Scientist: The target is an excisionase-family DNA binding domain-containing protein from Sulfobacillus thermosulfidooxidans: MANTTKDYYTVTDVAELLAISPDTVRRLLANGQMPGVKISPRIWRIPVAAFQTWLTDRGNQEGKAL

The starting nanobody, numbered sequentially along its chain, is: DVQLQESGGGSVQAGGSLTLSCTASGLINSIERMGWYRQAPGKERELIATILINGFTNYKDSVQGRFIITRDNTGDNTKSTVTLQMNRLKPEDTAVYYCNTLDLVRREHTWGQGTRVTVSS

This is the structural model for those sequences.
Amino acid sequence: MANTTKDYYTVTDVAELLAISPDTVRRLLANGQMPGVKISPRIWRIPVAAFQTWLTDRGNQEGKAL
Amino acid sequence: DVQLQESGGGSVQAGGSLTLSCTASGLINSIERMGWYRQAPGKERELIATILINGFTNYKDSVQGRFIITRDNTGDNTKSTVTLQMNRLKPEDTAVYYCNTLDLVRREHTWGQGTRVTVSS
Repeated sequence: MANTTKDYYTVTDVAELLAISPDTVRRLLANGQMPGVKISPRIWRIPVAAFQTWLTDRGNQEGKAL
Repeated sequence: DVQLQESGGGSVQAGGSLTLSCTASGLINSIERMGWYRQAPGKERELIATILINGFTNYKDSVQGRFIITRDNTGDNTKSTVTLQMNRLKPEDTAVYYCNTLDLVRREHTWGQGTRVTVSS
């Protein structure tokens, strides 16, 4: 099984992983509902470890749709 | 290159079950998501189930609770296999089902050849 070597995802990466629009990802980040670091006014980075923890927490809540 | 081998499918009566399988091989080290899309006649292709490399699964509402995606580790690092167990099938599940892999390093999707599923009343 392949493992990721990335430390951070981009908004585009997360949008593709979750099959949602980039605008939805940005909204989740801006509202504090998804972990992320804003490194400039237009650029987010999503730490892979924090993202995986966030997904596990949602999976423990029965994998409800985002 | 990623190569996909799909199997399963066929015809069943409503209420029946089928299992689809998809094995990815080749340059699979950077695949982070596998899953299935389906396309019914006259409809757009739709994503119905995914599994991430960390095991997180997600389902379209129309199949939630009836379809189960799982990853099967063969003990062979050269292949990655996922299965889709389809239960309580309905005529509206009739479609061609496509396995899909997502490689984030290459920003590429790879598609299977498609597996026909027919559910009769």

Colleague: All structures and binding outcomes here are model predictions, and experiments might show something different.

Scientist: What does L52V+N54H+F56Y+L104S do to the nanobody?

Colleague: It scores below the starting design, which remains the parent. In CDR2, L52 and F56 rest on target L17 and L55, while N54 only grazes Q52 and L55. In CDR3, L104 lies against target Y9, D13 and L17. The variant has no reliable pose. Shrinking two leucines may cost hydrophobic contact, but no mutation is isolated.

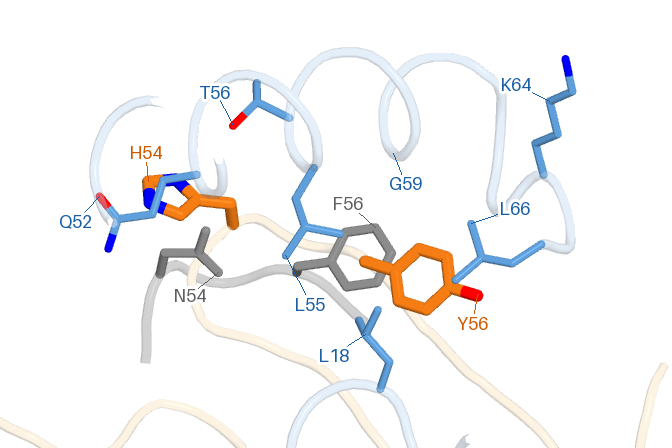
F56Y and N54H near target Q52 and L55, with old side chains gray, new ones orange and target residues blue. In every panel, a dashed line is a polar contact in that particular model; the description keeps to bonds found in a majority of the models.

Scientist: And N29S+I31L+N54F+N58R?

Colleague: The modelled interface improves, making this the parent. In CDR2, F54 packs against target F51, Q52 and L55, where asparagine made little contact. N58 only brushed target L18, whereas R58 hydrogen-bonds to the backbone of L18 and A65 and lies against K64 and L66. Positions 29 and 31 in CDR1 make no lasting contact before or after. The pose shifts, and binder E32 stops packing on target Y9. The aromatic ring and arginine's reach plausibly help, though all four mutations arrive together.

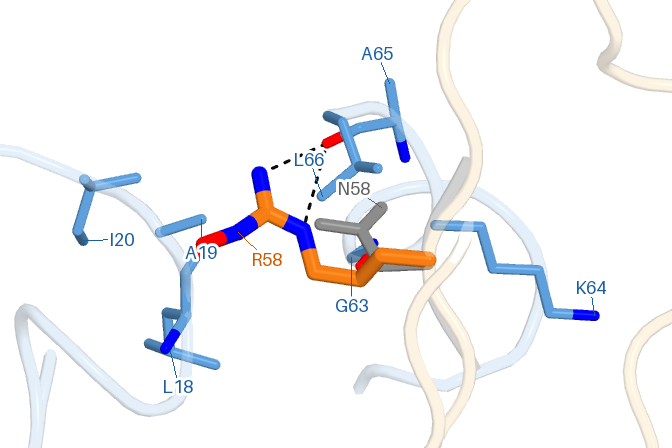
N58R beside target L18, K64, A65 and L66.

Scientist: What about V105Y in CDR3?

Colleague: It underperforms in silico and is dropped. The valine has no stable target contact, and tyrosine merely skims target N3, T4 and K6. Binder F54 also loses target F51. The bulky ring may disturb the fit while gaining little itself.

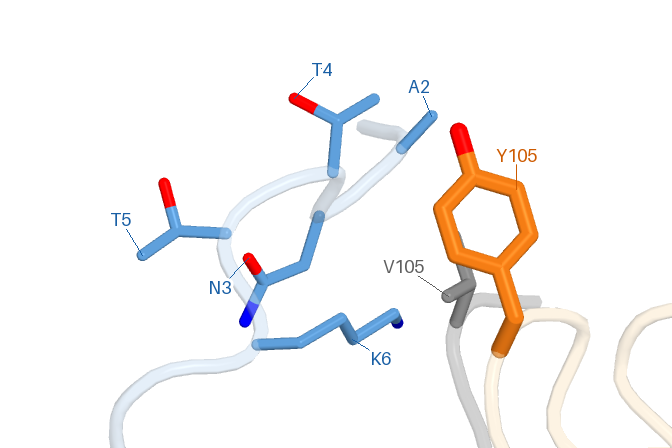
V105Y near target N3, T4 and K6.

Scientist: How does I53S in CDR2 fare?

Colleague: It scores above the parent and replaces it. Isoleucine only grazes target N3, and serine holds no contact, so the contacts don't explain the gain. A small polar residue may simply suit this loop position.

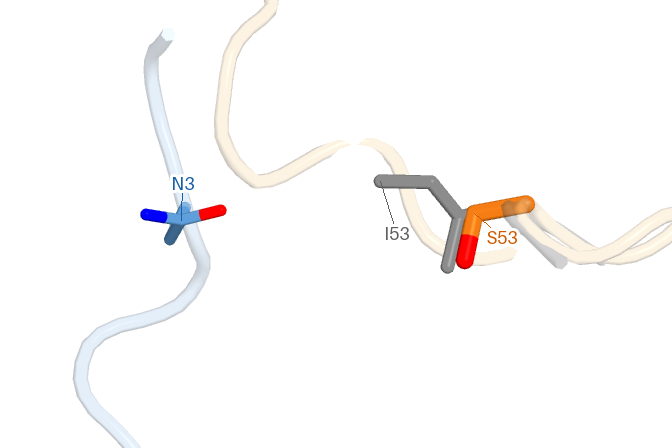
I53S near target N3.

Scientist: Next is F54D+R58Y+V105L+R107T.

Colleague: The modelled interface deteriorates sharply, with no dependable pose, so the parent stays. There, F54 packs on target Q52 and L55, R58 bonds to the L18 and A65 backbone, and CDR3's R107 forms a salt bridge with target D13. Position 105 has no steady partner. Removing both arginines and putting a charge beside a leucine could each hurt.

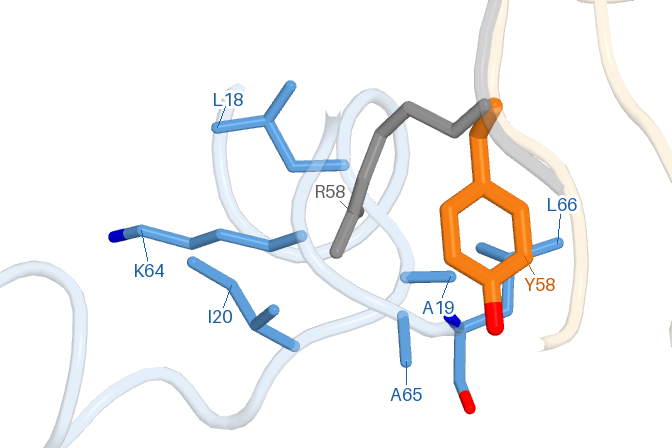
R58Y near target L18, A65 and L66, with the variant overlaid on the parent's pose.

Scientist: What happens with L52F+L102A?

Colleague: It scores far below the parent and is discarded. Binder L52 lightly touches target L17 and L55, and L102 in CDR3 packs against E16. The variant cannot be placed confidently. Phenylalanine might crowd the target's leucines, while alanine might fall short of E16.

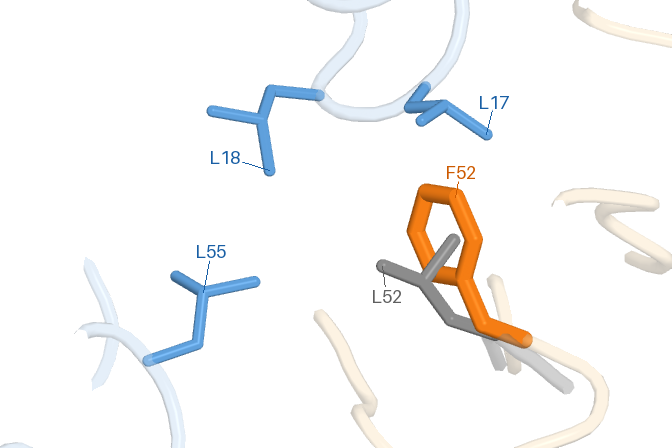
L52F near target L17 and L55, with the variant overlaid on the parent's pose.

Scientist: And E32D+L102I?

Colleague: This outperforms the parent in silico and is carried forward. In CDR1, E32 brushes target T4, Y9 and L17, while the shorter D32 brushes only L17. I102 packs on target E16 as leucine did, and binder H109 now joins it there. That added packing may contribute, but the two mutations can't be credited separately.

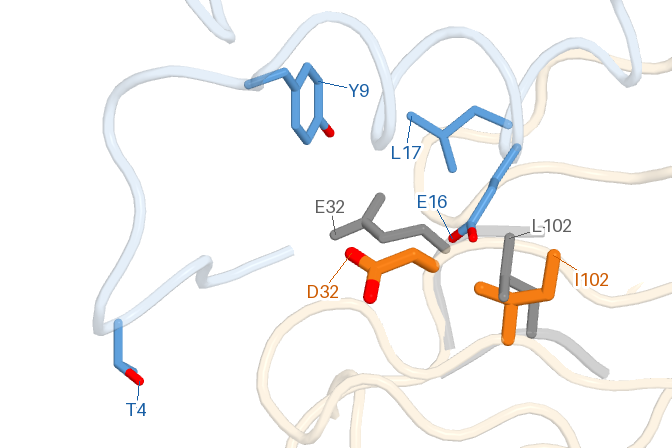
E32D and L102I with target T4, Y9, E16 and L17.

Scientist: What about I28V+D103S?

Colleague: It scores level with the parent, which is kept. Neither position 28 in CDR1 nor 103 in CDR3 holds a target contact before or after. Binder R58 gains packing on target L18 and H109 loses it on E16, with no apparent net effect.

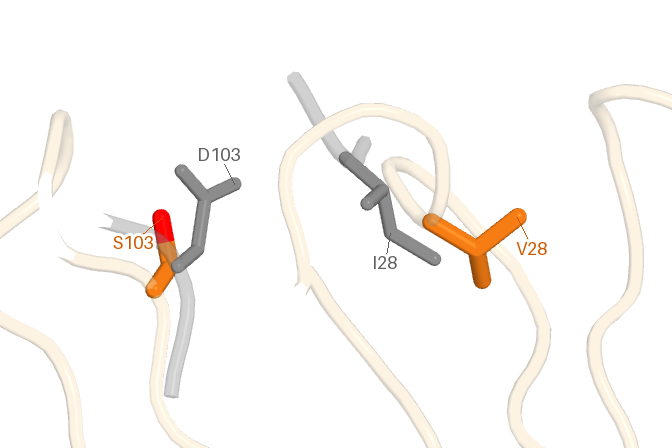
I28V and D103S, with no target residue close enough to draw.

Scientist: How about F56E+R58P+Y59N+R107E?

Colleague: It underperforms heavily in silico and is set aside, lacking a credible pose. In the parent, F56 covers target L55, R58 bonds to target backbone, Y59 in CDR2 grazes L66, and R107 pairs with D13, though near the like-charged K6. Proline cannot donate arginine's hydrogen bonds, and the glutamates would face a leucine and an aspartate. Any of these could be responsible.

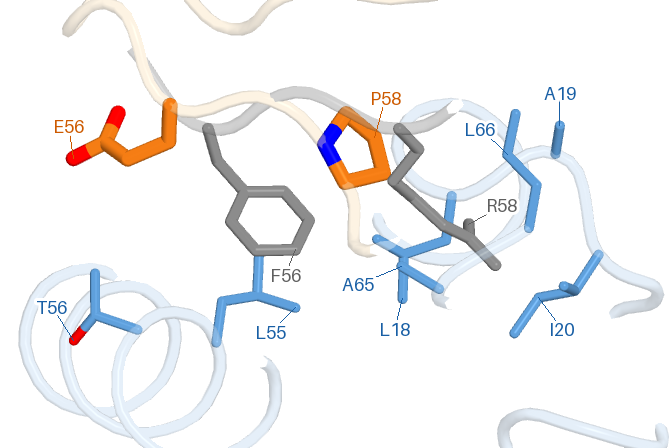
R58P and F56E near target L18, L55 and A65, with the variant overlaid on the parent's pose.

Scientist: What does F54L+F56Y+L104F+R107Y give?

Colleague: A design scoring far below the parent, so we keep none of it. The parent's two phenylalanines cover target F51, Q52 and L55, while L104 sits against Y9, D13 and L17. No trustworthy pose emerges. Tyrosine cannot reproduce R107's salt bridge to target D13, and a ring at 104 may fit poorly, but the causes are entangled.

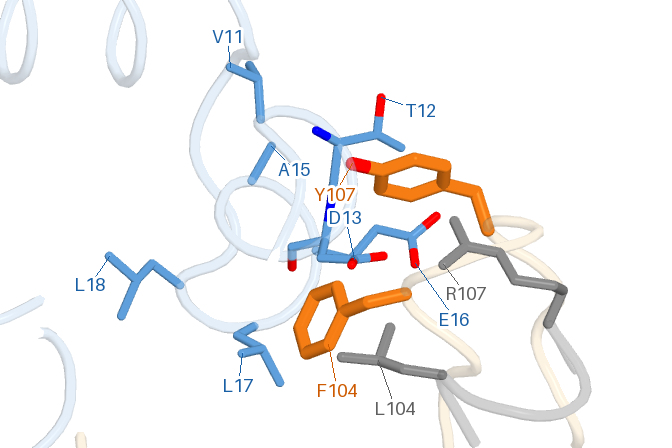
L104F and R107Y near target D13, E16 and L17, with the variant overlaid on the parent's pose.

Scientist: And D103S alone?

Colleague: The modelled interface is about as good, and the parent stands. Neither side chain engages the target steadily, suggesting this charge is dispensable. Binder H109 again loses its packing on target E16 without evident cost.

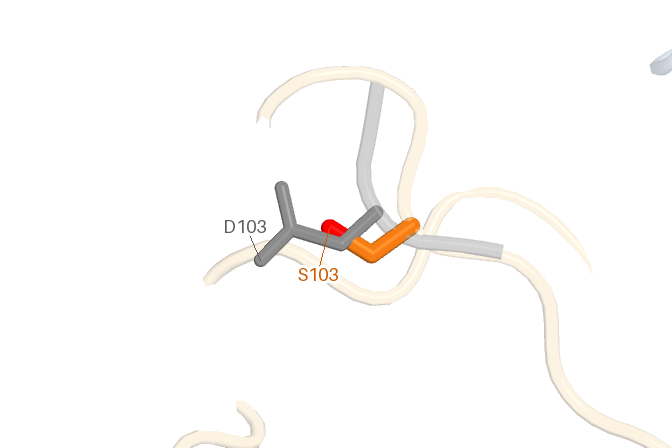
D103S, with no target residue within drawing range.

Scientist: What about L52V+I102V?

Colleague: That scores below the parent and isn't kept. V52 still packs on target L17 as leucine did, but V102 only skims E16, where isoleucine packed. Binder L104 picks up contact with E16. Each mutation removes a carbon, and the looser contact at 102 is a possible, unisolated cause.

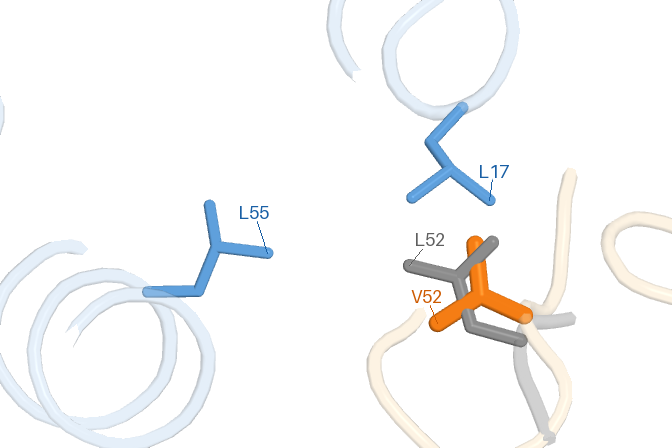
L52V beside target L17 and L55.

Scientist: And I28V by itself?

Colleague: It ties with the parent in silico, so I28 stays. Neither residue has a lasting target contact. Binder L104 gains packing on target E16 as H109 loses it, so this trimming appears tolerated.

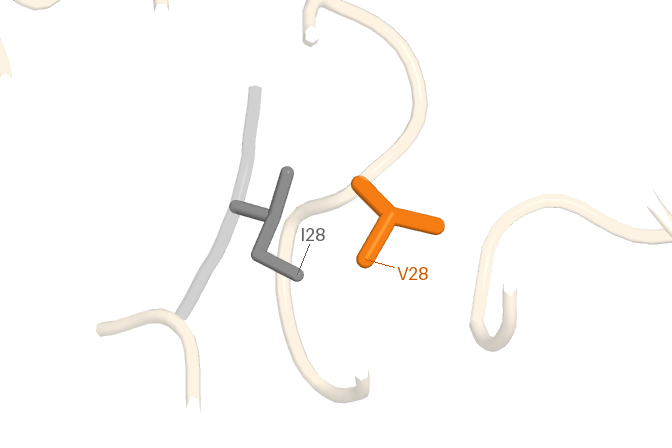
I28V, with no target residue near enough to show.

Scientist: How does F54Y+R58E+Y59F+R107K do?

Colleague: The modelled interface deteriorates greatly, and the parent is retained. These positions face target F51, Q52 and L55, the L18 and A65 backbone, L66, and D13, respectively, but the variant has no convincing pose. Three swaps are conservative. Glutamate at 58 reverses the charge and cannot donate hydrogen bonds to backbone carbonyls, making it a suspect, though an unproven one.

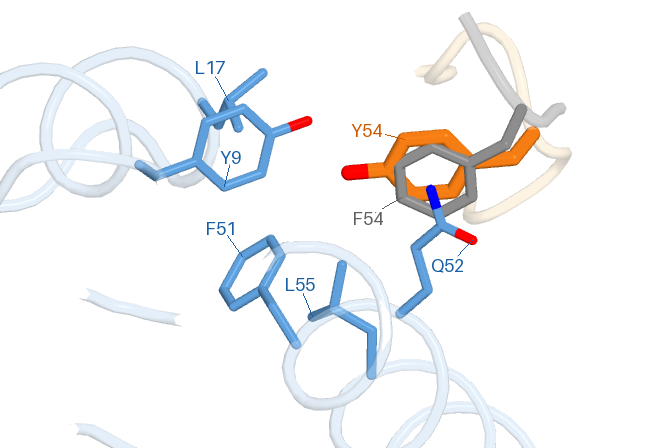
F54Y near target F51, Q52 and L55.

Scientist: Next, L52I+F56S+I102V+L104Y.

Colleague: It scores well below the parent and is dropped. All four original residues provide packing: L52 on target L17, F56 on L55, I102 on E16, and L104 on Y9, D13 and L17. The variant's placement is uncertain. Shrinking two side chains while reshaping the others probably spoils the hydrophobic fit.

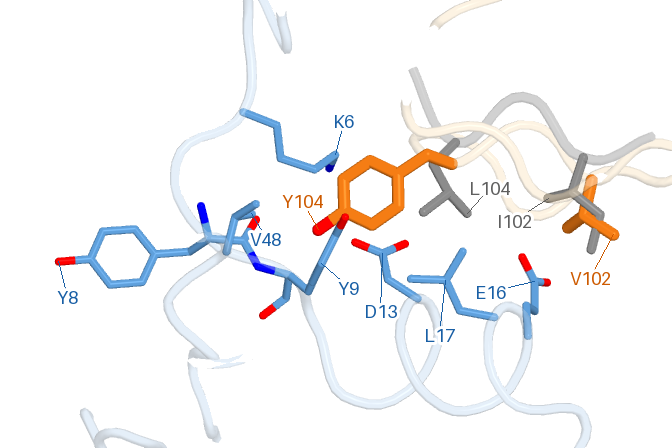
L104Y and I102V near target Y9, D13, E16 and L17, with the variant overlaid on the parent's pose.

Scientist: What about D32G+L52W?

Colleague: It underperforms by a wide margin in silico, leaving the parent in place. Binder D32 grazes target L17 and L52 packs against it, but the variant finds no reliable pose. Tryptophan may be too large here, and glycine may loosen CDR1.

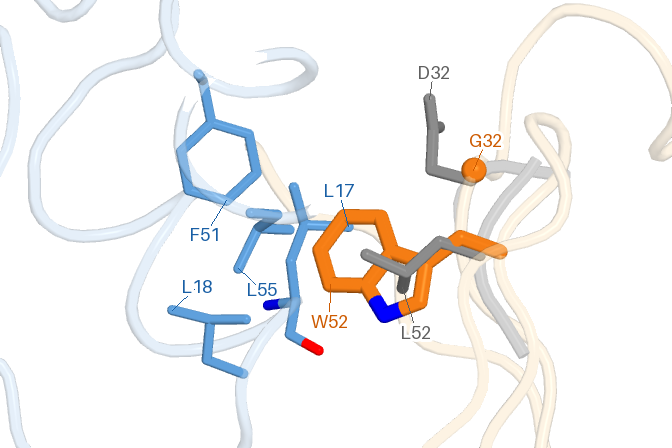
L52W and D32G near target L17, F51 and L55, with the variant overlaid on the parent's pose.

Scientist: And I28T+S29D+F54N+I102L?

Colleague: This scores far below the parent and isn't adopted. Where F54 packs on target F51, Q52 and L55, asparagine only brushes Q52, L55 and T56. Positions 28 and 29 still lack stable contacts. L102 keeps the packing on target E16, but binder H109 loses both its hydrogen bond and its packing there. New contacts, from binder L31, F56 and R107 to target F51, R58 and T10 respectively, don't compensate. Losing the ring at 54 is a likely contributor.

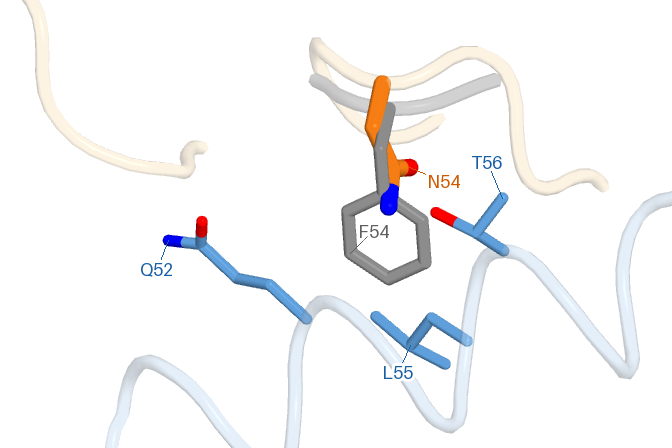
F54N near target Q52, L55 and T56, with the old binder overlaid on the new pose.

Scientist: What comes of F56Y+Y59E?

Colleague: It scores on a par with the parent, which stays. Y56 preserves the ring's contact with target L55, and also packs on G63 and hydrogen-bonds to its backbone. E59 makes a backbone-to-backbone hydrogen bond with target L66, which tyrosine only grazed. Binder H109 loses its packing on target E16. The extra hydrogen bonds bring no net predicted benefit.

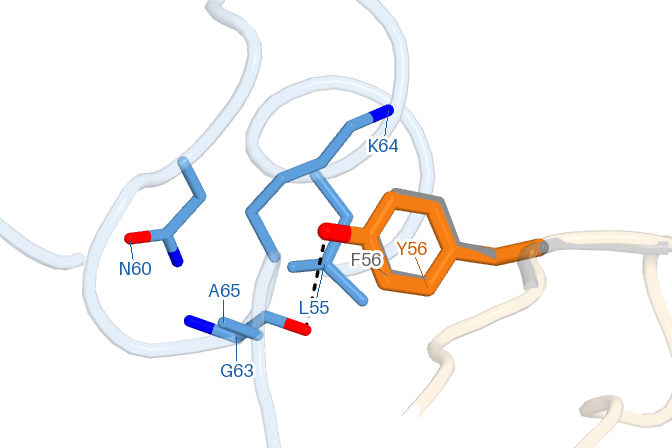
F56Y beside target L55 and G63.

Scientist: And D103S+V105S?

Colleague: The modelled interface holds steady, and the parent is unchanged. Neither CDR3 position has a persistent target contact before or after. Binder F54 loses target F51 without a clear penalty, so that same loss may not explain the V105Y result.

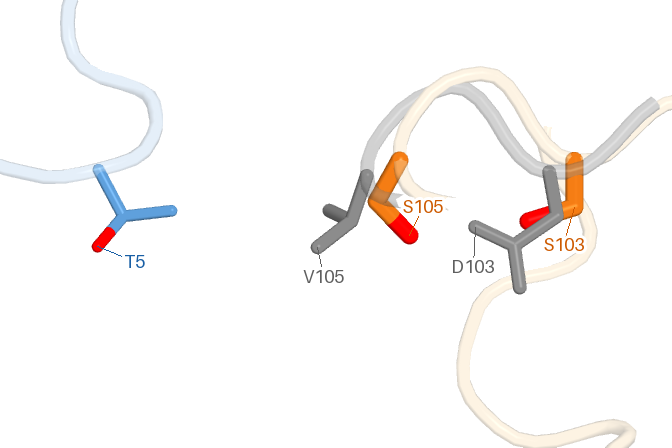
V105S and D103S, with target T5.

Scientist: Which design is best overall?

Colleague: The one carrying N29S+I31L+E32D+I53S+N54F+N58R+L102I. It scores far above the start, with moderate confidence in its predicted interface: DVQLQESGGGSVQAGGSLTLSCTASGLISSLDRMGWYRQAPGKERELIATILSFGFTRYKDSVQGRFIITRDNTGDNTKSTVTLQMNRLKPEDTAVYYCNTIDLVRREHTWGQGTRVTVSS

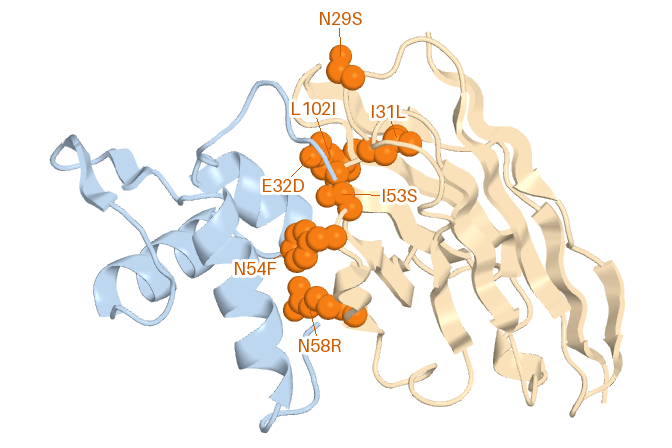
The final complex, with the target pale blue, the binder pale orange and side chains that differ from the start as orange spheres.

Scientist: So what does this target want from a binder?

Colleague: The predictions favor hydrophobic cover for target L17, F51 and L55: leucine at binder positions 52 and 104, phenylalanine at 54, and an aromatic ring at 56. Around that, they favor arginine at 58 to bond with the backbone of target L18 and A65, and at 107 to pair with D13. Target E16 is met by packing from binder I102, a hydrogen bond from H109 and one from R33 to its backbone, although those last two residues are never varied.

Away from the main contacts, serine is preferred to isoleucine at binder position 53, while 28 and 103 tolerate the small changes tried. The predictions argue against tyrosine at 105, and against designs that enlarge 52, shrink 102, remove the ring at 54 or 56, or replace the arginines at 58 and 107. Most of that advice rests on combined mutations, so each position's share remains an inference.